Target, a YbjN domain-containing protein (possibly a single domain of it): MEQFRTYFMFRGEDDQQIFSVRTFYDRSHQIDDKPQLLESVDDWNRRTLWPKVYTHTHDDGTVRLIGEAQMLIGMGVSLEHFVSSTVSWVRAAIEFDKWLVEQLGLEQEINEADKPEDDE

Starting binder, a 121-residue nanobody (VHH): QVQLVESGGGLVQAGGSLRLSCTASGYTSNIVISAWYRQAPGKERELVAAILSGRRPLYADSVKGRFTISRDNTKNTVSLQMDSLKPEDTAVYYCNAINLFSKEKELIEFWGQGTQVTVSS

Computed backbone of the complex, before any changes:
């Protein structure tokens, strides 16, 4: 089973065209966990350049994450810049998944009332 | 393991055409970028053309309008059609692929061995 799927999208017209790399993370979270999930996502977004991450809540009461990076390409970009950016963004999308797994799986003890945060 | 094998190089007169092919064997799902690079003697390797997920081709300015990259997903083949060739196109051409292995959470780059293109005056 895939852990995430990455899509490459070209949106807009002419000089306003935007290239987006969008990653859908397949892991479902329960709505009751959304507040904690949002705190983790905010922490990531504060400390990293890519991807920006946000939640999508489904009608069935599950929450999934979407990561995204974009650049304007309508006025032109060099081929090297385009390829380098795309690779960097896909690599960042991978790093977010790895980071989140550690946050959710290895950081269970951070909910303990008196325990200091030793993970730094 | 993915292996990339180039073919289609050779000697051609200026103004002529060649078609390079790069065939991938092995486990090749989730290709992010397929690309052609070239390296002339004494110069650094340069990116010539790329195709993103088999959908959007991109070209260096020096080859726009003359080269066409395309991908045949059924044969795992990426081709570079080179028209209106010039002596400055003389180089070893390398196939490149960057694959996302989402189960393994890895982004892995593969290179071919290269194929010589020589354009005579």
């Amino acid at each position: 089973m895939e852990q995430f799927r990455t899509y490459f999208m070209f949106r807009g017209e002419d000089d306003q065209q935007i290239f987006s790399v969008r990653t859908f993370y397949d892991r479902s979270h329960q709505i009751d966990d959304k507040p904690q999930l949002l705190e983790s996502v905010d922490d990531w977004n504060r400390r990293t350049l890519w991807p920006k991450v946000y939640t999508h809540t489904h009608d069935d009461g599950t929450v999934r994450l979407i990561g995204e990076a974009q650049m304007l390409i309508g006025m032109g970009v060099s081929l090297e810049h385009f390829v380098s950016s795309t690779v960097s963004w896909v690599r960042a999308a991978i790093e977010f998944d790895k980071w989140l797994v550690e946050q959710l799986g290895l950081e269970q003890e951070i909910n303990e009332a008196d325990k200091p945060e030793d993970d730094e | 393991q993915v292996q990339l094998v180039e073919s289609g190089g050779g000697l051609v007169q200026a103004g002529g055409s060649l078609r390079l092919s790069c065939t991938a064997s092995g486990y090749t799902s989730n290709i992010v970028i397929s690309a052609w690079y070239r390296q002339a003697p004494g110069k650094e390797r340069e990116l010539v053309a790329a195709i993103l997920s088999g959908r959007r081709p991109l070209y260096a300015d020096s080859v726009k309008g003359r080269f066409t990259i395309s991908r045949d997903n059924t044969k795992n083949t990426v081709s570079l059609q080179m028209d209106s060739l010039k002596p400055e196109d003389t180089a070893v051409y390398y196939c490149n692929a960057i694959n996302l292995f989402s189960k393994e959470k890895e982004l892995i780059e593969f290179w071919g061995q290269g194929t010589q293109v020589t354009v005579s005056s």

The site was a largely hydrophobic surface formed by the target's strand residues Phe4, Phe8, Phe10 and Phe19 and its helical residues Leu79, Phe82, Val83, Thr86, Val90 and Ile94. Charged residues, including Arg27, Arg91, Asp97 and Lys98, lay toward one side. Residues are numbered sequentially along each chain, without an antibody numbering scheme. All structures and binding effects described here were computed, and none was measured experimentally.

In the starting design, the nanobody's CDR1 touched the target's Phe8, Val83 and Thr86, and CDR2 covered the aromatic cluster of Phe8, Phe10, Phe19 and Phe82. Framework residue Leu47 rested against the target's Leu79, Glu80 and Val83, while CDR3 reached across the N-terminus and the helical stretch from Val90 to Lys98. Each mutant was built on the running best, initially this design, and compared with it.

The first mutant carried L52F in CDR2, where the binder's Leu52 had nestled among the target's Phe8, Phe10, Phe19 and Phe82. Swapped into the running best, the change was predicted to impair binding. Phe52 kept Phe82 and reached Thr86 but lost the strand phenylalanines, while the binder's Leu107 picked up the target's Val87. The rigid ring probably could not settle into the cluster as leucine had, and Leu52 stayed.

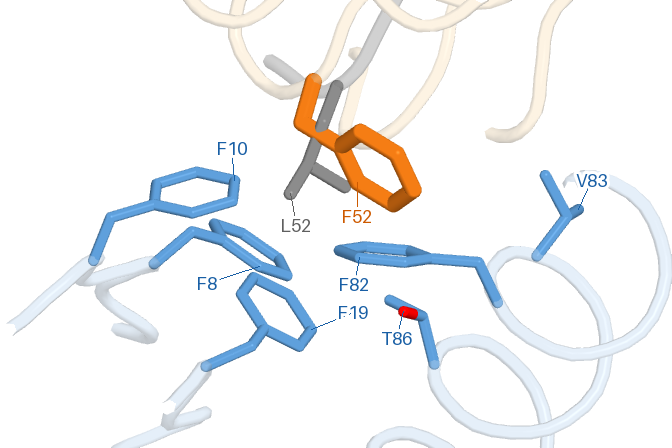
L52F beside the target's Phe8, Phe10, Phe19 and Phe82, with the old side chain in gray, the new one in orange and target residues in blue. Only one of the repeated predictions is pictured each time, with dashes for its possible hydrogen bonds; a bond that most other predictions lack is treated as absent in the text.

The next mutant combined R55M in CDR2 with L100F in CDR3. Arg55 had only grazed the target's Phe8, whereas Leu100 had sat against Phe4, Val90 and Ile94. The pair was predicted to weaken binding. Met55 spread over the target's Phe8, Phe10, Phe19 and Phe82, but the binder's Leu52 lost Phe10 and Phe19, and Phe100 no longer met Val90. Either crowding in CDR2 or a poor fit at position 100 could have been responsible, and neither substitution was kept.

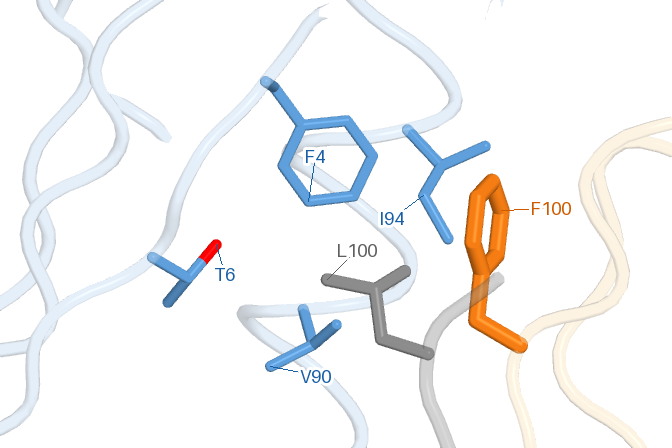
L100F with the target's Phe4, Thr6, Val90 and Ile94.

S102R replaced a small CDR3 residue that had lain against the target's Phe4. With it included, the binder was expected to track the running best closely. Arg102 contacted the target's Glu2 and hydrogen-bonded to the Phe4 backbone, but the binder's Leu100 lost Val90 and its Lys103 lost Met1. The gains and losses may have cancelled, and Ser102 was retained.

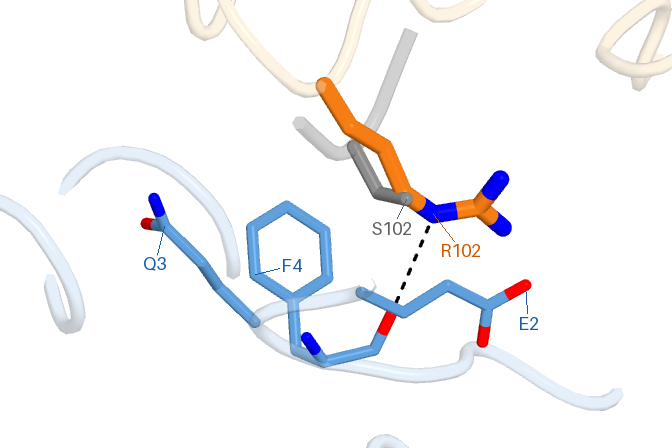
S102R with the target's Glu2, Gln3 and Phe4.

L107F altered the CDR3 leucine that had rested on the target's Val90 and Arg91. When it was put into the binder, predicted affinity fell sharply. The mutant could not be placed on the target with confidence, so its contacts could not be interpreted. There may have been too little room for a ring against this helix, and Leu107 remained.

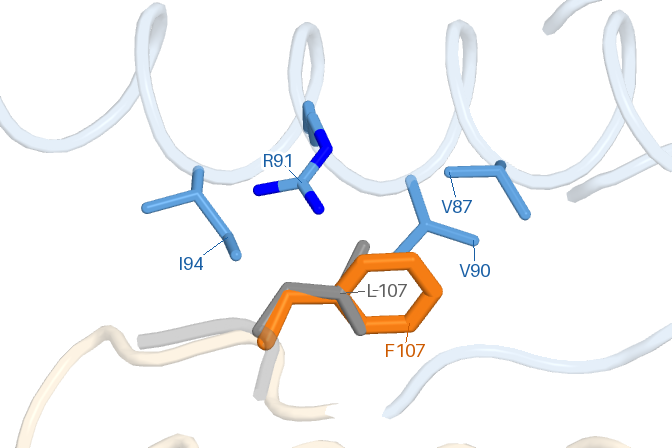
L107F with the target's Val87, Val90, Arg91 and Ile94.

Y59S in CDR2 and K105R in CDR3 were made together. Tyr59 had only brushed the target's Leu79. Lys105 had formed a salt bridge with Asp97 and met Lys98 through packing and a backbone hydrogen bond, while lying near the like charge of Arg27. For the binder carrying both, the computed association was favored, and it became the running best.

Ser59 remained marginal to the interface. Arg105 kept the salt bridge and added a hydrogen bond to the target's Gln3. Elsewhere, the binder's Arg55 and Ser102 gained hydrogen bonds to the backbones of Phe8 and Phe4, respectively, although its Ser53 lost Phe8 and its Arg56 lost Phe10. A small resettling of the loops may have helped, but this mutant could not show which substitution mattered.

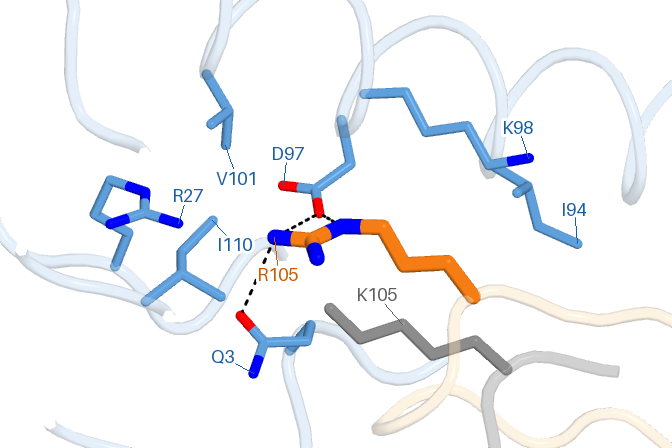
K105R with the target's Gln3, Arg27, Asp97 and Lys98.

L107V shortened the CDR3 side chain that had covered the target's Val90 and Arg91. The prediction marked it as affinity-reducing. Val107 touched Arg91 and Ile94 but no longer Val90. Taken with the phenylalanine result, this suggested that leucine offered the right reach without excess bulk, and it was kept.

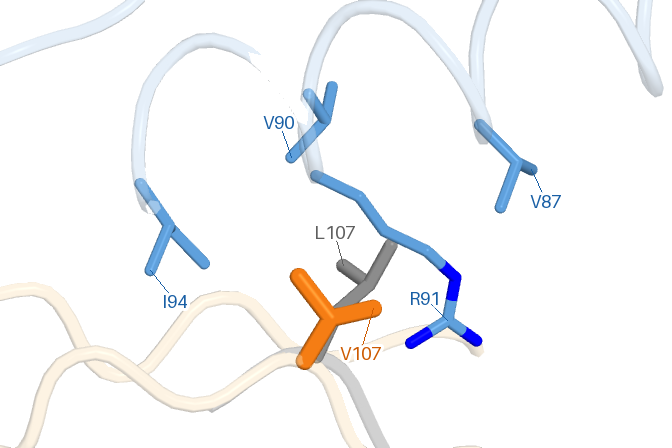
L107V with the target's Val87, Val90, Arg91 and Ile94.

In CDR1, V32I lengthened a residue that had leaned on the target's Phe8. Swapped into the running best, it boosted predicted binding and was carried forward. Ile32 held on to Phe8 and also reached Val90. The extra carbon probably filled a small hydrophobic gap between strand and helix while preserving valine's branched shape.

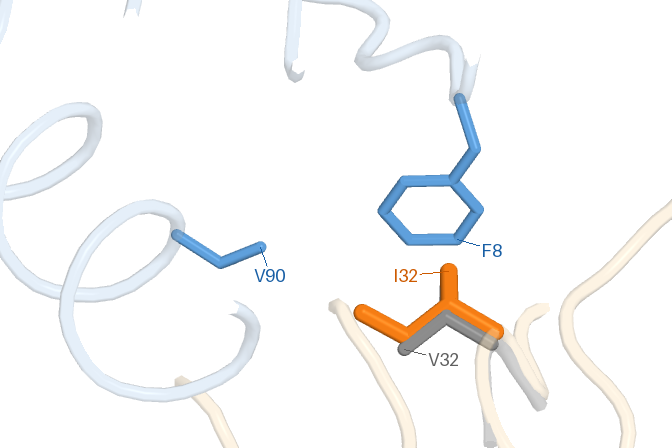
V32I with the target's Phe8 and Val90.

S59G removed the side chain of the binder's Ser59, which had made only slight contact with the target's Leu79. It did not move predicted binding appreciably. Gly59 was just as peripheral, suggesting that the serine hydroxyl contributed little, and the running best kept Ser59.

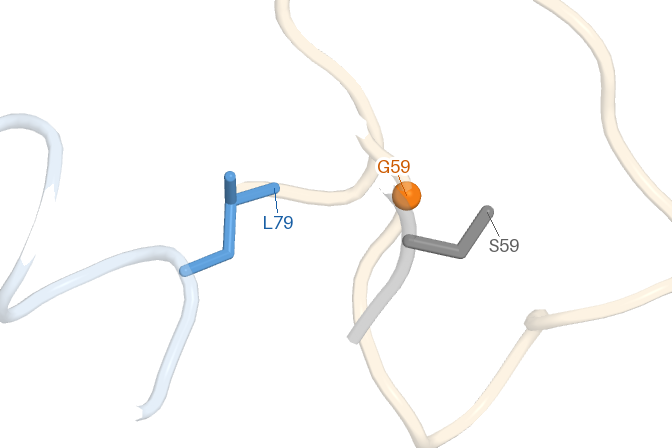
S59G with the target's Leu79.

R105K restored the original lysine in CDR3. In the running best, Arg105 had paired with the target's Asp97 and lain against Lys98, close to Arg27. With lysine back, the binder was expected to perform about as well as before. Lys105 made the same salt bridge and also lay against Lys98. The earlier gain may therefore have owed more to Y59S than to K105R, although the contacts at position 59 offered no explanation. Arg105 stayed in place.

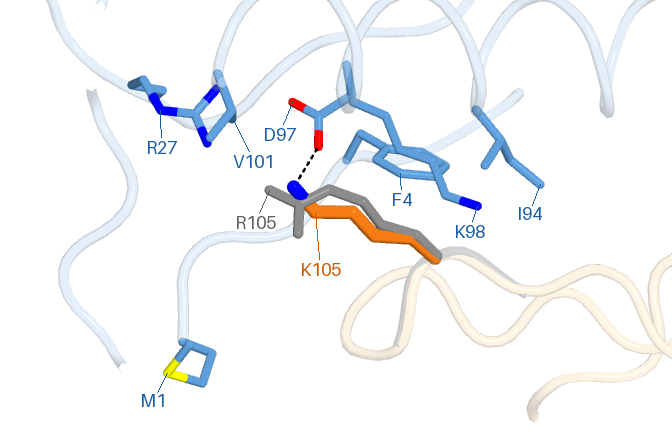
R105K with the target's Arg27, Asp97 and Lys98.

E106F exchanged an acidic CDR3 residue, which had scarcely touched the target's Ile94, for an aromatic one. When it was introduced, predicted affinity held. Phe106 hardly engaged Ile94 either, and new contacts from the binder's Leu47 to Glu80 and from its Arg105 to the Glu109 backbone brought no evident benefit. The side chain probably lay too far out to matter, and the substitution was not adopted.

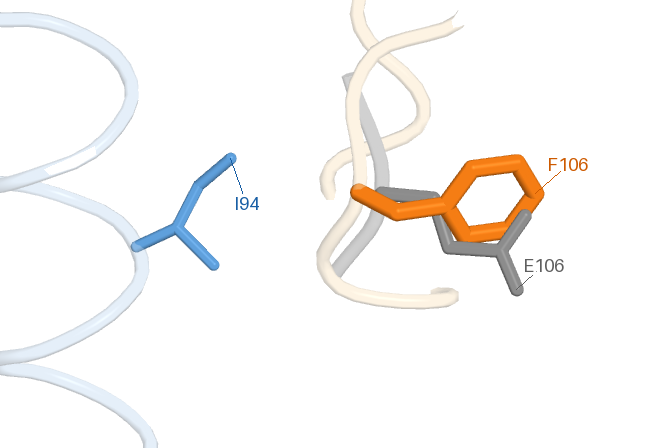
E106F with the target's Ile94.

R55L changed the CDR2 arginine, which by then lay on the target's Phe8 and Phe10 and hydrogen-bonded to the Phe8 backbone. For this mutant, the modelled association was favored over the running best, which it replaced. Leu55 gave up the hydrogen bond but covered Phe8, Met9, Phe10 and Phe19. The binder's Leu52 also gained Thr86, and its Ser53 regained Phe8. A compact nonpolar side chain probably suited this aromatic patch better than a charged one. Methionine had covered much the same patch, so suspicion for that earlier loss shifted toward L100F, though R55M was never tested alone.

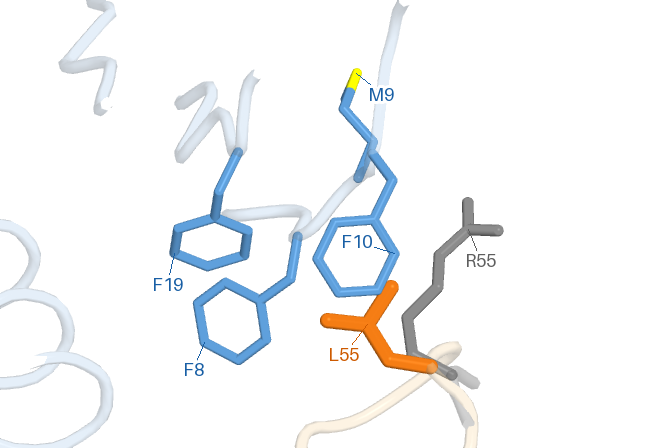
R55L with the target's Phe8, Met9, Phe10 and Phe19.

A50F placed a ring in CDR2 where Ala50 had only skimmed the target's Leu79 and Val83. Its computed effect was affinity-reducing. Phe50 did pack against Leu79, Phe82 and Val83, but the binder's Leu55 lost Met9 and Phe19, and its Leu58 lost Leu79. The ring seemed to win its contacts by displacing well-seated neighbors, so Ala50 was retained.

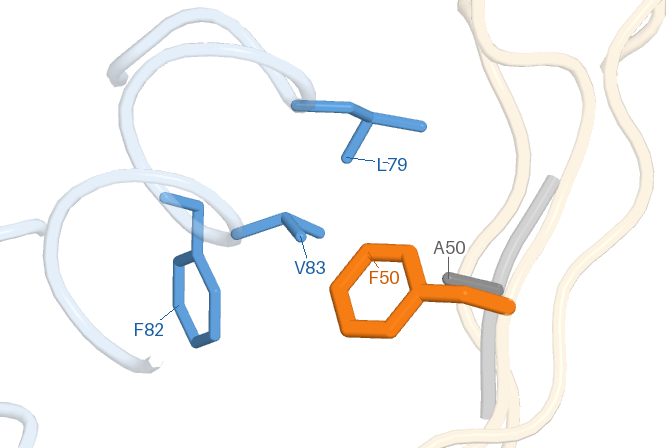
A50F with the target's Leu79, Phe82 and Val83.

R105Y removed the charge from the binder's Arg105, which had a salt bridge to the target's Asp97, a hydrogen bond to Gln3 and contact with Lys98, all near Arg27. Swapped into the running best, it left predicted binding essentially unaltered. Tyr105 hydrogen-bonded to Asp97 and lay against Gln3, Phe4, Ile94 and Lys98. Broader packing and relief from the nearby positive charge may have offset the lost salt bridge. Arg105 was kept.

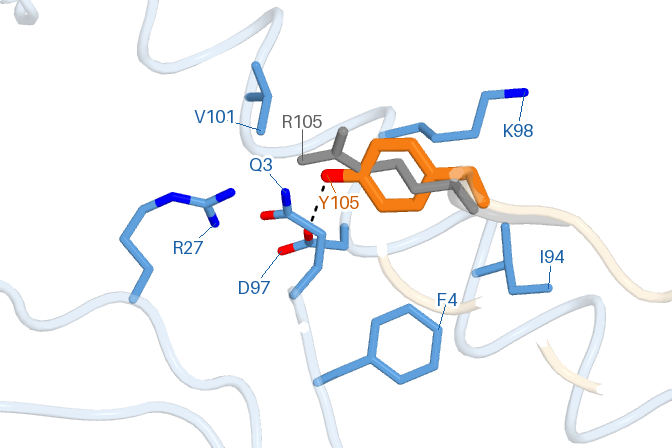
R105Y with the target's Gln3, Phe4, Arg27, Ile94, Asp97 and Lys98.

L100Y altered the CDR3 leucine seated among the target's Phe4, Val90 and Ile94. It was predicted to impair binding. Like phenylalanine before it, Tyr100 kept Phe4 and Ile94 but lost Val90. The binder also shifted on the target: its Leu52 lost Phe19, its Leu55 lost Met9, and its Ser102 lost the hydrogen bond to Phe4. The ring was probably the wrong shape for this spot, and the substitution was discarded.

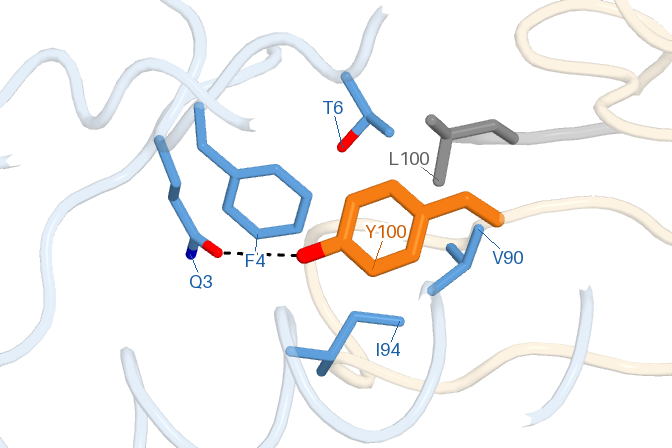
L100Y with the target's Phe4, Val90 and Ile94.

L100G removed that same side chain from between the target's Phe4, Val90 and Ile94. With glycine there, the binder was expected to underperform the running best by a wide margin. Gly100 made almost no contact, the binder's Arg105 lost Gln3, and its Leu55 lost Met9. A new salt bridge from the binder's Glu106 to the target's Lys98 did not compensate. The substitution likely left a hydrophobic cavity and loosened the loop, so Leu100 stayed.

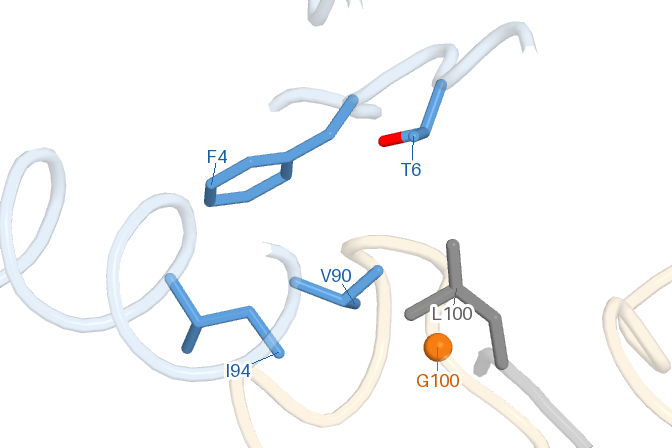
L100G with the target's Phe4, Val90 and Ile94.

The best design overall carried V32I, R55L, Y59S and K105R. It was predicted to bind far better than the starting design, with a confidently modelled interface.

Final binder: QVQLVESGGGLVQAGGSLRLSCTASGYTSNIIISAWYRQAPGKERELVAAILSGLRPLSADSVKGRFTISRDNTKNTVSLQMDSLKPEDTAVYYCNAINLFSKERELIEFWGQGTQVTVSS

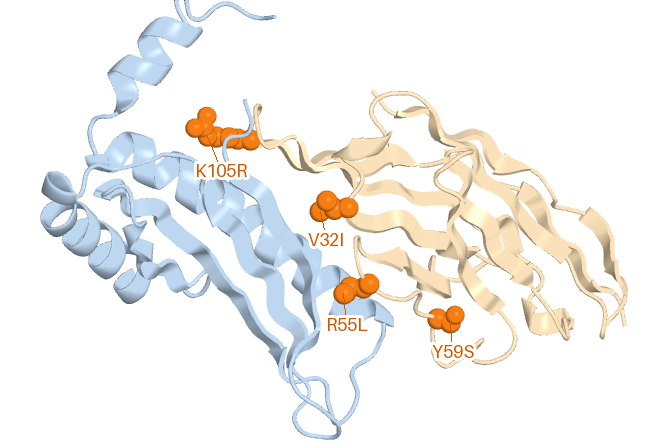
The final complex, with the target in pale blue, the binder in pale orange and side chains that differ from the start as orange spheres.

On this target, the predictions favored closely fitted aliphatic side chains. In CDR2, Leu52 and Leu55 covered the target's aromatic cluster around Phe8, Phe10, Phe19 and Phe82. In CDR1, Ile32 bridged Phe8 and Val90. In CDR3, Leu100 sat among Phe4, Val90 and Ile94, and Leu107 lay on Val90 and Arg91. The binder's Leu47 and Leu58 covered the Leu79 end of the site but were never varied.

The edges were more tolerant. Binder position 105 accepted lysine, arginine or tyrosine, each able to interact with the target's Asp97. Serine or glycine served at 59, and the substitutions tried at 102 and 106 made little predicted difference. The predictions argued against aromatic rings at 50, 52, 100 and 107, against shrinking 100 or 107, and against keeping arginine at 55. Added contacts tended to help when the surrounding leucines kept their own.